The target is a TF-B3 domain-containing protein from Corchorus.

Target sequence: MALCSKIIEHDDTGRYLTINQIYTEPFPSAAASGKLRVEDNNGIVWILSYRVKSGGTRVFSGDWPRFVQNYKVKAGNTIVIGMNGTGSTDHKIEVM

Starting antibody Fv, numbered sequentially along each chain: VH: QVQLVQSGAEVKKPGASVKVSCKASGYTFTDYLIHWVRQAPGQGLEWMGWINPKYGNTNYTQMFQGRVTMTRDTSISTAYMEVSRLRSDDTAVYYCARGTLTPSSGSEMDVWGKGTTVTVSS VL: QSALTQPPSASGSPGQSVTISCTGTSSDIGDNNYISWYQQHPGKAPKLMIYEVSKRPSGVPDRFSGSKSGNTASLTVSGLQAEDEADYYCSSSTPNFTMVFGGGTKLTVL

Structure prediction before any mutation:
């Protein structure tokens, strides 16, 4: 079940990922900032630092630049963060 | 204490297969990758691949195309690496090593087994 | 042939500093922050000395330091001691966590 998604823009391929489209609240948690553990399709766990800005935009950092480099994420790709049913973390991340 | 214990030395003929075991203790086996690295006599380290014990998925270096199989048994916290169709140039010490699943919270290969010597000779 | 190039040997006298280089492509080194260094004494398994270019695991003395400039990563061993005589390997973690090692550098303490 997807909790948020973004069609990647050029500004997202650097230090920060910004996401406005949030399908389910609270996300990542009730806290306005913290760390989110997301598992990819290979079982690698990425730690994304996040802040929820006024207006509801989520800004992710932390491991995000390494994820971009590792999967060669570029503008036009879609990032989806959702629930991870049987994985090692509560959340998963996919590139489409 | 975190520990990887490998099976003993093997002597094999060309064309045979060898299966090396790596038993983990002192940590949650399914929370880390297991890498396999070999070292031929007098040579450098050569990465062979990894297995994720949680799901059993693997990633092999191209050099071992179709000859390497990595498996695990989570009930006994043990990883296995098998090389088939052995050649004399497969003679090496084979190491298993624990690697982080979470890049930013740990090191790539922080705990190593002592190695398993595999000798391939006719 | 190694994807990462290291000098085959290096040497220094006790108390001096030695720097070992590790050169690769932009994807392996220049744009990659997941570079590690391993020490291997004869007959022993490798030991992680540096990860993420410059971070030391617990128990590794601060006289071991790492850095990167352009497509070259460097391990510097300061205050050389006899026990530092070993083989040193750089490595990088590439896409899908595929790993590559340098060819190794034999460090001799004179």

All structures and binding effects described here are predicted by computation rather than measured in a laboratory.

## Variant 1: VH L33I and VL Y34D

VH L33 rests against target I44, and VL Y34 against target R66. Once both changes are introduced, the predicted interaction weakens sharply, and the starting design remains the best so far. No reliable binding arrangement emerges. Either lost contact could be responsible.

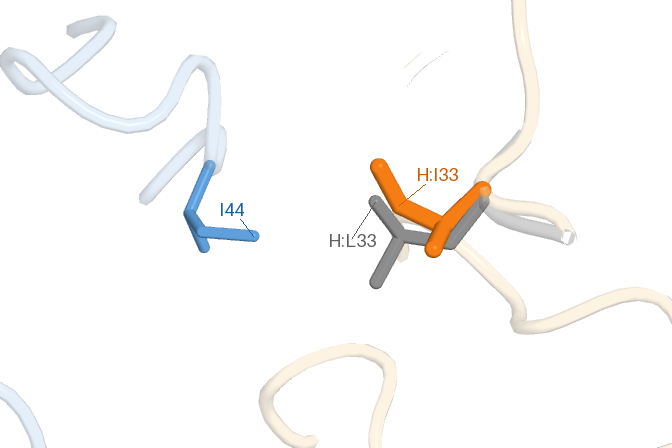
VH L33I beside target I44, overlaid on the earlier pose, with the old side chain gray, the new one orange and target residues blue. Each close-up shows one of several predicted models, with close polar atoms joined by dashes; a bond that most other predictions lack is treated as absent in the text.

## Variant 2: VH S104T

VH S104, in CDR-H3, only grazes target I47 and D63. Following the change, the binder is expected to bind about as tightly as the starting design, which stays. Threonine finds no lasting partner, and small contact gains and losses elsewhere appear to cancel.

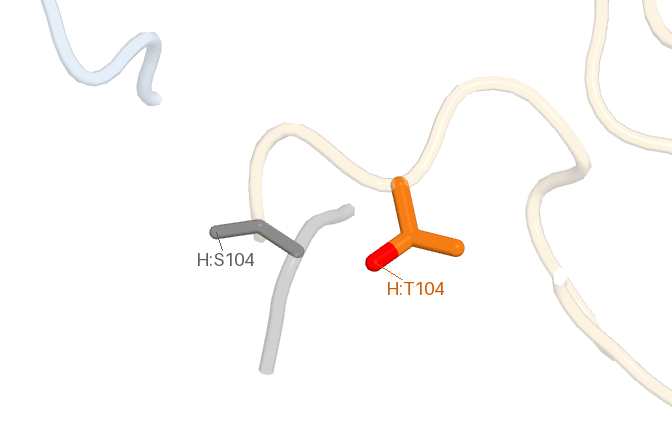
VH S104T, with the old binder overlaid on the new pose and no target residue close enough to draw.

## Variant 3: VL Y34D

This change alone replaces the CDR-L1 tyrosine lying against target R66. The variant performs far worse in prediction than the starting design, and its placement is uncertain. Although aspartate could pair with arginine, it probably cannot replace the ring's broad surface. This change suffices to explain variant 1, leaving VH L33I unjudged.

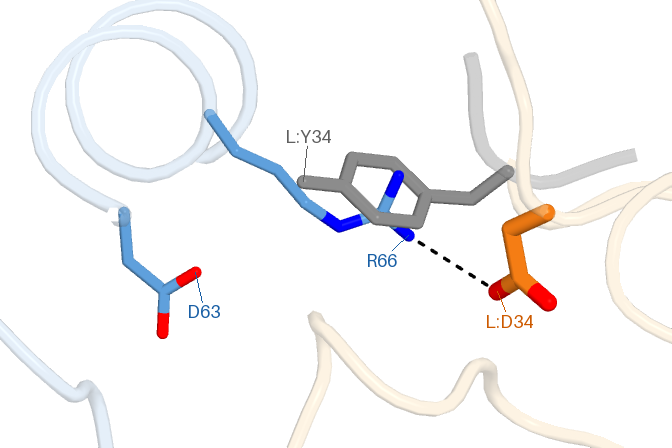
VL Y34D with target D63 and R66.

## Variant 4: VH P103R and VL Y34W

VH P103 sits against target I44, W46 and R66, the last shared with VL Y34. With the starting design as the baseline, the pair lowers predicted affinity and yields no dependable pose. Arginine may be repelled by target R66, or tryptophan may crowd the site.

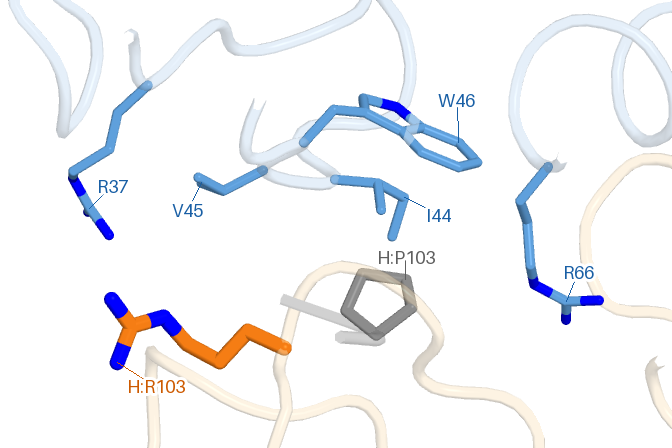
VH P103R with target R37, I44, V45, W46 and R66.

## Variant 5: VH S104D and VL N32K

VH S104 brushes target I47 and D63, while VL N32 brushes target Q69. The prediction flags a large affinity loss, with no settled pose. Like charges are a possible cause, since the aspartate could approach target D63 and the lysine target R66.

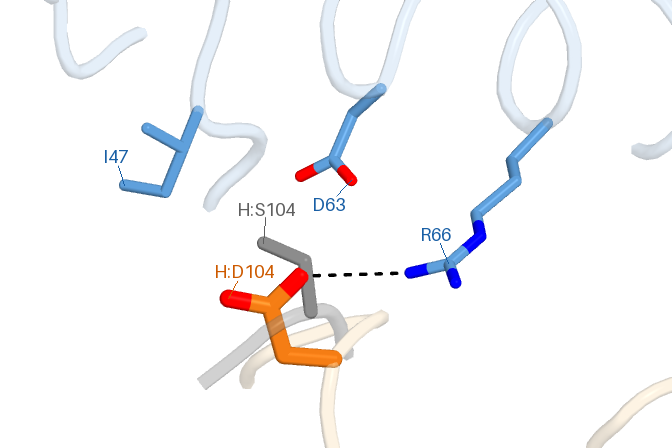
VH S104D with target I47, D63 and R66.

## Variant 6: VH N52S

VH N52, in CDR-H2, hydrogen-bonds to the backbone of target N42. Once serine is introduced, the modelled interaction becomes much weaker and the binder cannot be placed reliably. Serine is probably too small to hold this target loop well, whether by hydrogen bonding or by packing.

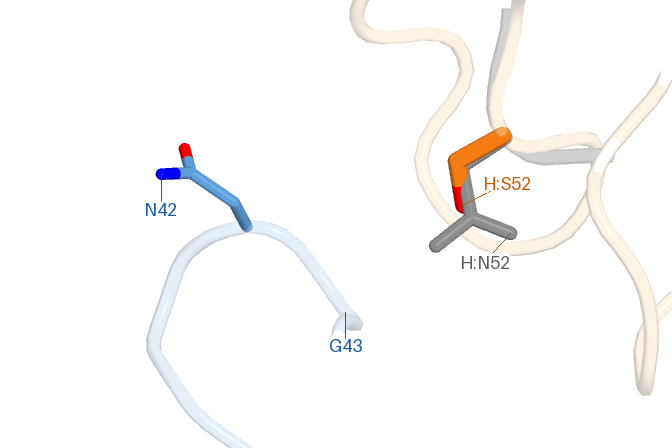
VH N52S with target N42 and G43.

## Variant 7: VL D31Q and VL N32L

VL D31 makes a backbone hydrogen bond to target Q69, which VL N32 just reaches. Following both changes, predicted binding is about as tight as in the starting design, which is retained. The glutamine has no stable contact, but the leucine lies against target P65 and Q69 and hydrogen-bonds through its backbone to R66. CDR-L1 seems to trade one hold on this helix for another.

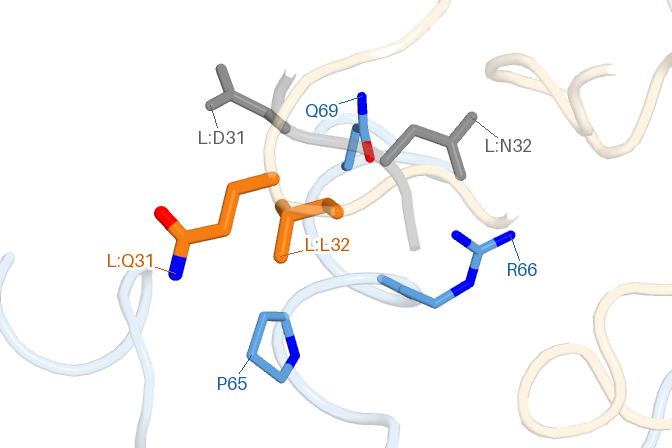
VL N32L and D31Q with target P65, R66 and Q69, the old binder overlaid on the new pose.

## Variant 8: VH L101I

VH L101 touches target I44 and forms a backbone-to-backbone hydrogen bond with V45. The variant is computed to perform on par with the starting design and is not adopted. Isoleucine keeps that bond and shifts its packing to target V45, probably an even exchange between neighboring hydrophobic residues.

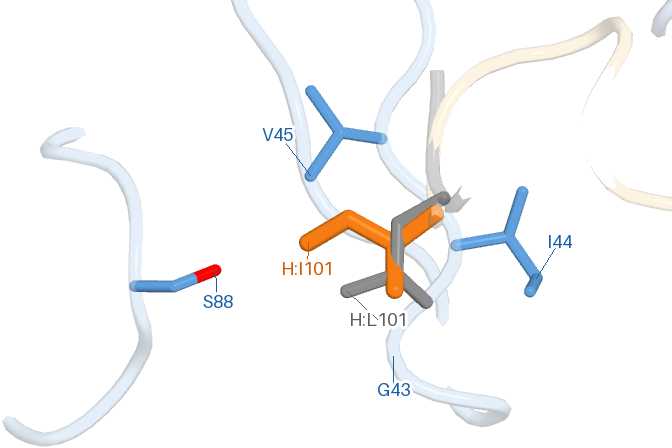
VH L101I with target G43, I44, V45 and S88.

## Variant 9: VH K54Q

VH K54 skims the target loop of T86, G87 and S88. Relative to the starting design, the change greatly lowers predicted affinity and leaves the pose unresolved. Such faint contacts do not explain the loss, though the positive charge may matter near target E39.

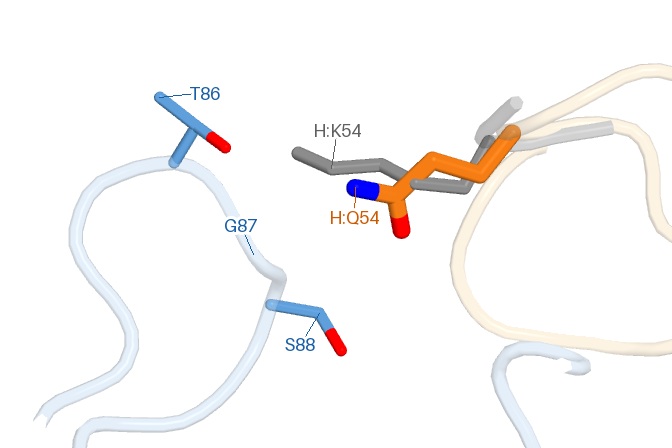
VH K54Q with target T86, G87 and S88.

## Variant 10: VH L101F and VL T94L

VH L101 holds target I44 and V45, while VL T94, in CDR-L3, lightly touches target N70. The prediction flags an affinity gain, and both changes are carried forward as the best design so far.

Phenylalanine has no consistent target contact, and leucine still only grazes target N70. Elsewhere, VH K54 gains hydrogen bonds to target S88 and the G43 backbone, and VL N33 gains one to target K72, while VH T102 and P103 lose packing. The benefit may come from a resettled interface, and neither change can be credited alone.

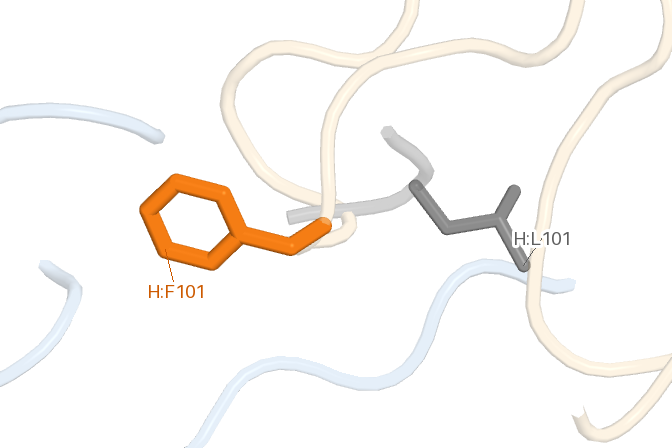
VH L101F, with the old binder overlaid on the new pose and no target residue near enough to draw.

## Variant 11: VL N33L and VL Y34Q

In variant 10, VL N33 hydrogen-bonds to target K72 and VL Y34 lies against target Q69. Once these changes are introduced, the predicted interaction weakens, so variant 10 stays. Leucine meets target Q69 through packing and a backbone hydrogen bond, and glutamine rests on target R66. These contacts apparently fail to make up for the ring, the K72 bond and a lost bond between VH K54 and target G43.

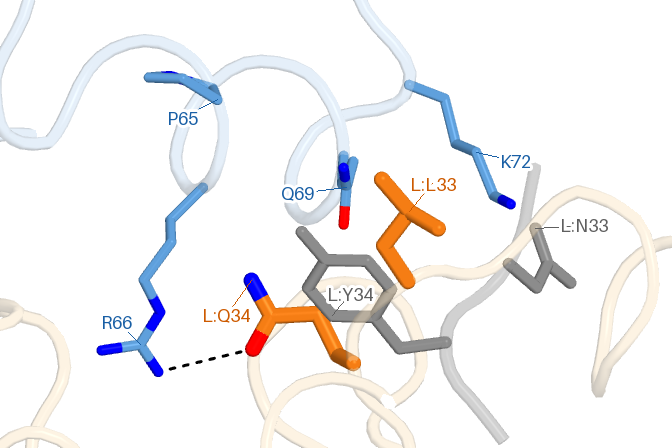
VL Y34Q and N33L with target P65, R66, Q69 and K72.

## Variant 12: VH S104D and VL Y34R

VH S104 now contacts target W46, and VL Y34 contacts target Q69. Following the changes, the binder is expected to bind far less tightly than variant 10, with no trustworthy pose. Aspartate beside a hydrophobic ring and arginine near target R66 are both plausible liabilities.

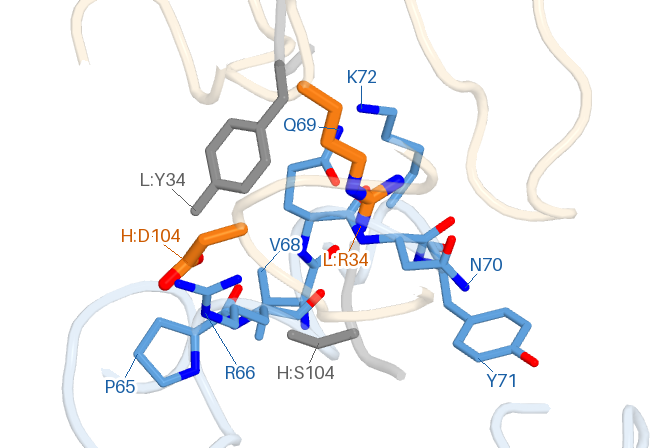
VL Y34R and VH S104D overlaid on the earlier pose, with target P65, R66 and V68 through K72.

## Variant 13: VH N52T and VH P103Y

VH N52 still bonds to the target N42 backbone, whereas VH P103 now lacks a regular partner. The variant performs far better in prediction than variant 10 and becomes the best design so far.

Threonine nestles against target N42 and I44, plausibly using the methyl group that serine lacks. Tyrosine covers target G62, where the absent side chain leaves room for a ring, and its backbone hydrogen-bonds to target D63. VH D31 gains a salt bridge to target R37, and VH K54 settles against target E39 and G43, although some CDR-H2 contacts are lost. Either change, or both, could drive the gain.

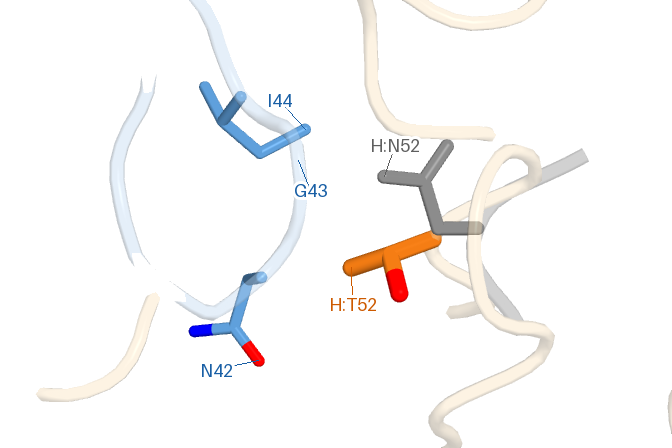
VH N52T with target N42, G43 and I44.

## Variant 14: VH D31L

VH D31, in CDR-H1, forms that salt bridge to target R37 and also touches target V45. With variant 13 as the baseline, the change raises predicted affinity and is carried forward. Leucine gives up the bridge and keeps the V45 contact. An exposed ion pair often contributes little because water competes for both charges, so a nonpolar partner for valine is probably worth more.

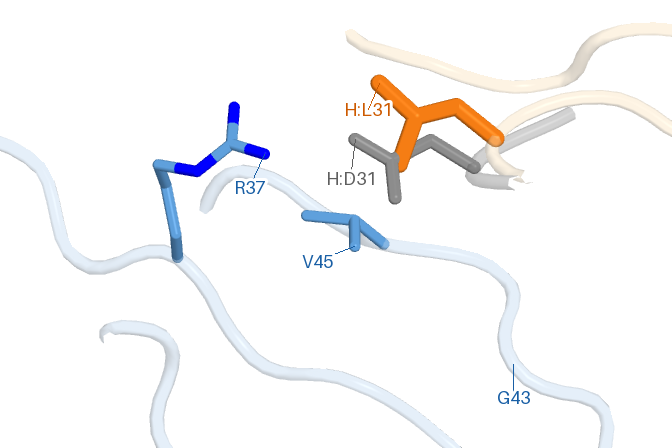
VH D31L with target R37, G43 and V45.

## Variant 15: VL P95H

VL P95, in CDR-L3, leans against target K72. The prediction flags an affinity loss relative to variant 14, which is retained. Histidine touches the same lysine, so the contacts offer no explanation, but proline's rigidity may help shape the loop.

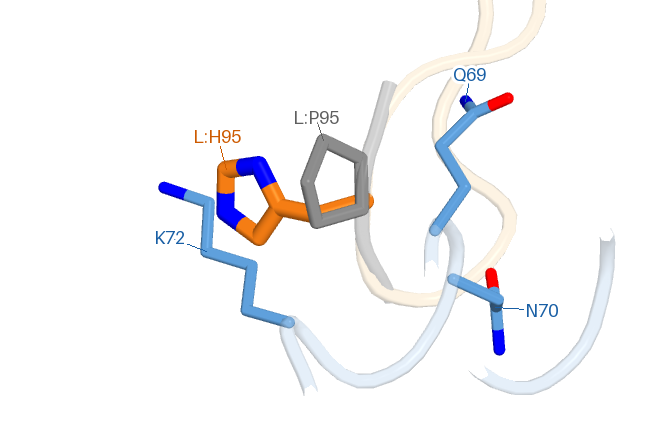
VL P95H with target Q69, N70 and K72.

## What the target favors

The best design overall is variant 14, carrying VH D31L, N52T, L101F and P103Y and VL T94L. It is predicted to bind far better than the starting design, with a confidently modelled interface.

Final sequence: VH: QVQLVQSGAEVKKPGASVKVSCKASGYTFTLYLIHWVRQAPGQGLEWMGWITPKYGNTNYTQMFQGRVTMTRDTSISTAYMEVSRLRSDDTAVYYCARGTFTYSSGSEMDVWGKGTTVTVSS VL: QSALTQPPSASGSPGQSVTISCTGTSSDIGDNNYISWYQQHPGKAPKLMIYEVSKRPSGVPDRFSGSKSGNTASLTVSGLQAEDEADYYCSSSLPNFTMVFGGGTKLTVL

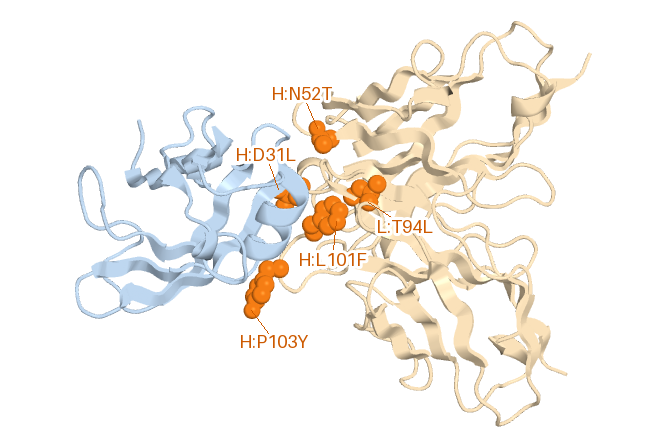
The final complex, with the target pale blue, the binder pale orange and side chains that differ from the start as orange spheres.

The predictions favor nonpolar cover for the target strand from I44 to W46. VH L31 meets V45, VH L33 and VL F97 meet I44, and VL F97 and VH F101 meet W46. Nearby, VH Y103 sets a ring against target G62.

Target E39 through G43 call for polar groups backed by packing. VH T52 and N57 hydrogen-bond to the N41–N42 loop, while VH K54 and Y55 engage E39 through a salt bridge and a hydrogen bond.

On the target helix, R66 favors aromatic and acidic partners together: VL Y34 and VH F101 lie against it, and VH E108 and VL E52 form salt bridges. Target Q69 and N70 take hydrogen bonds from VL N33 and the CDR-L3 backbone, with VL P95 beside target K72.

The predictions argue against VL Y34D, VH N52S, VH K54Q and VL P95H, each unfavorable alone. Other VL Y34 replacements, VH S104D and VH P103R fare poorly too, though only in combinations. A salt bridge to target R37 appears dispensable when a hydrophobic side chain can cover V45 instead.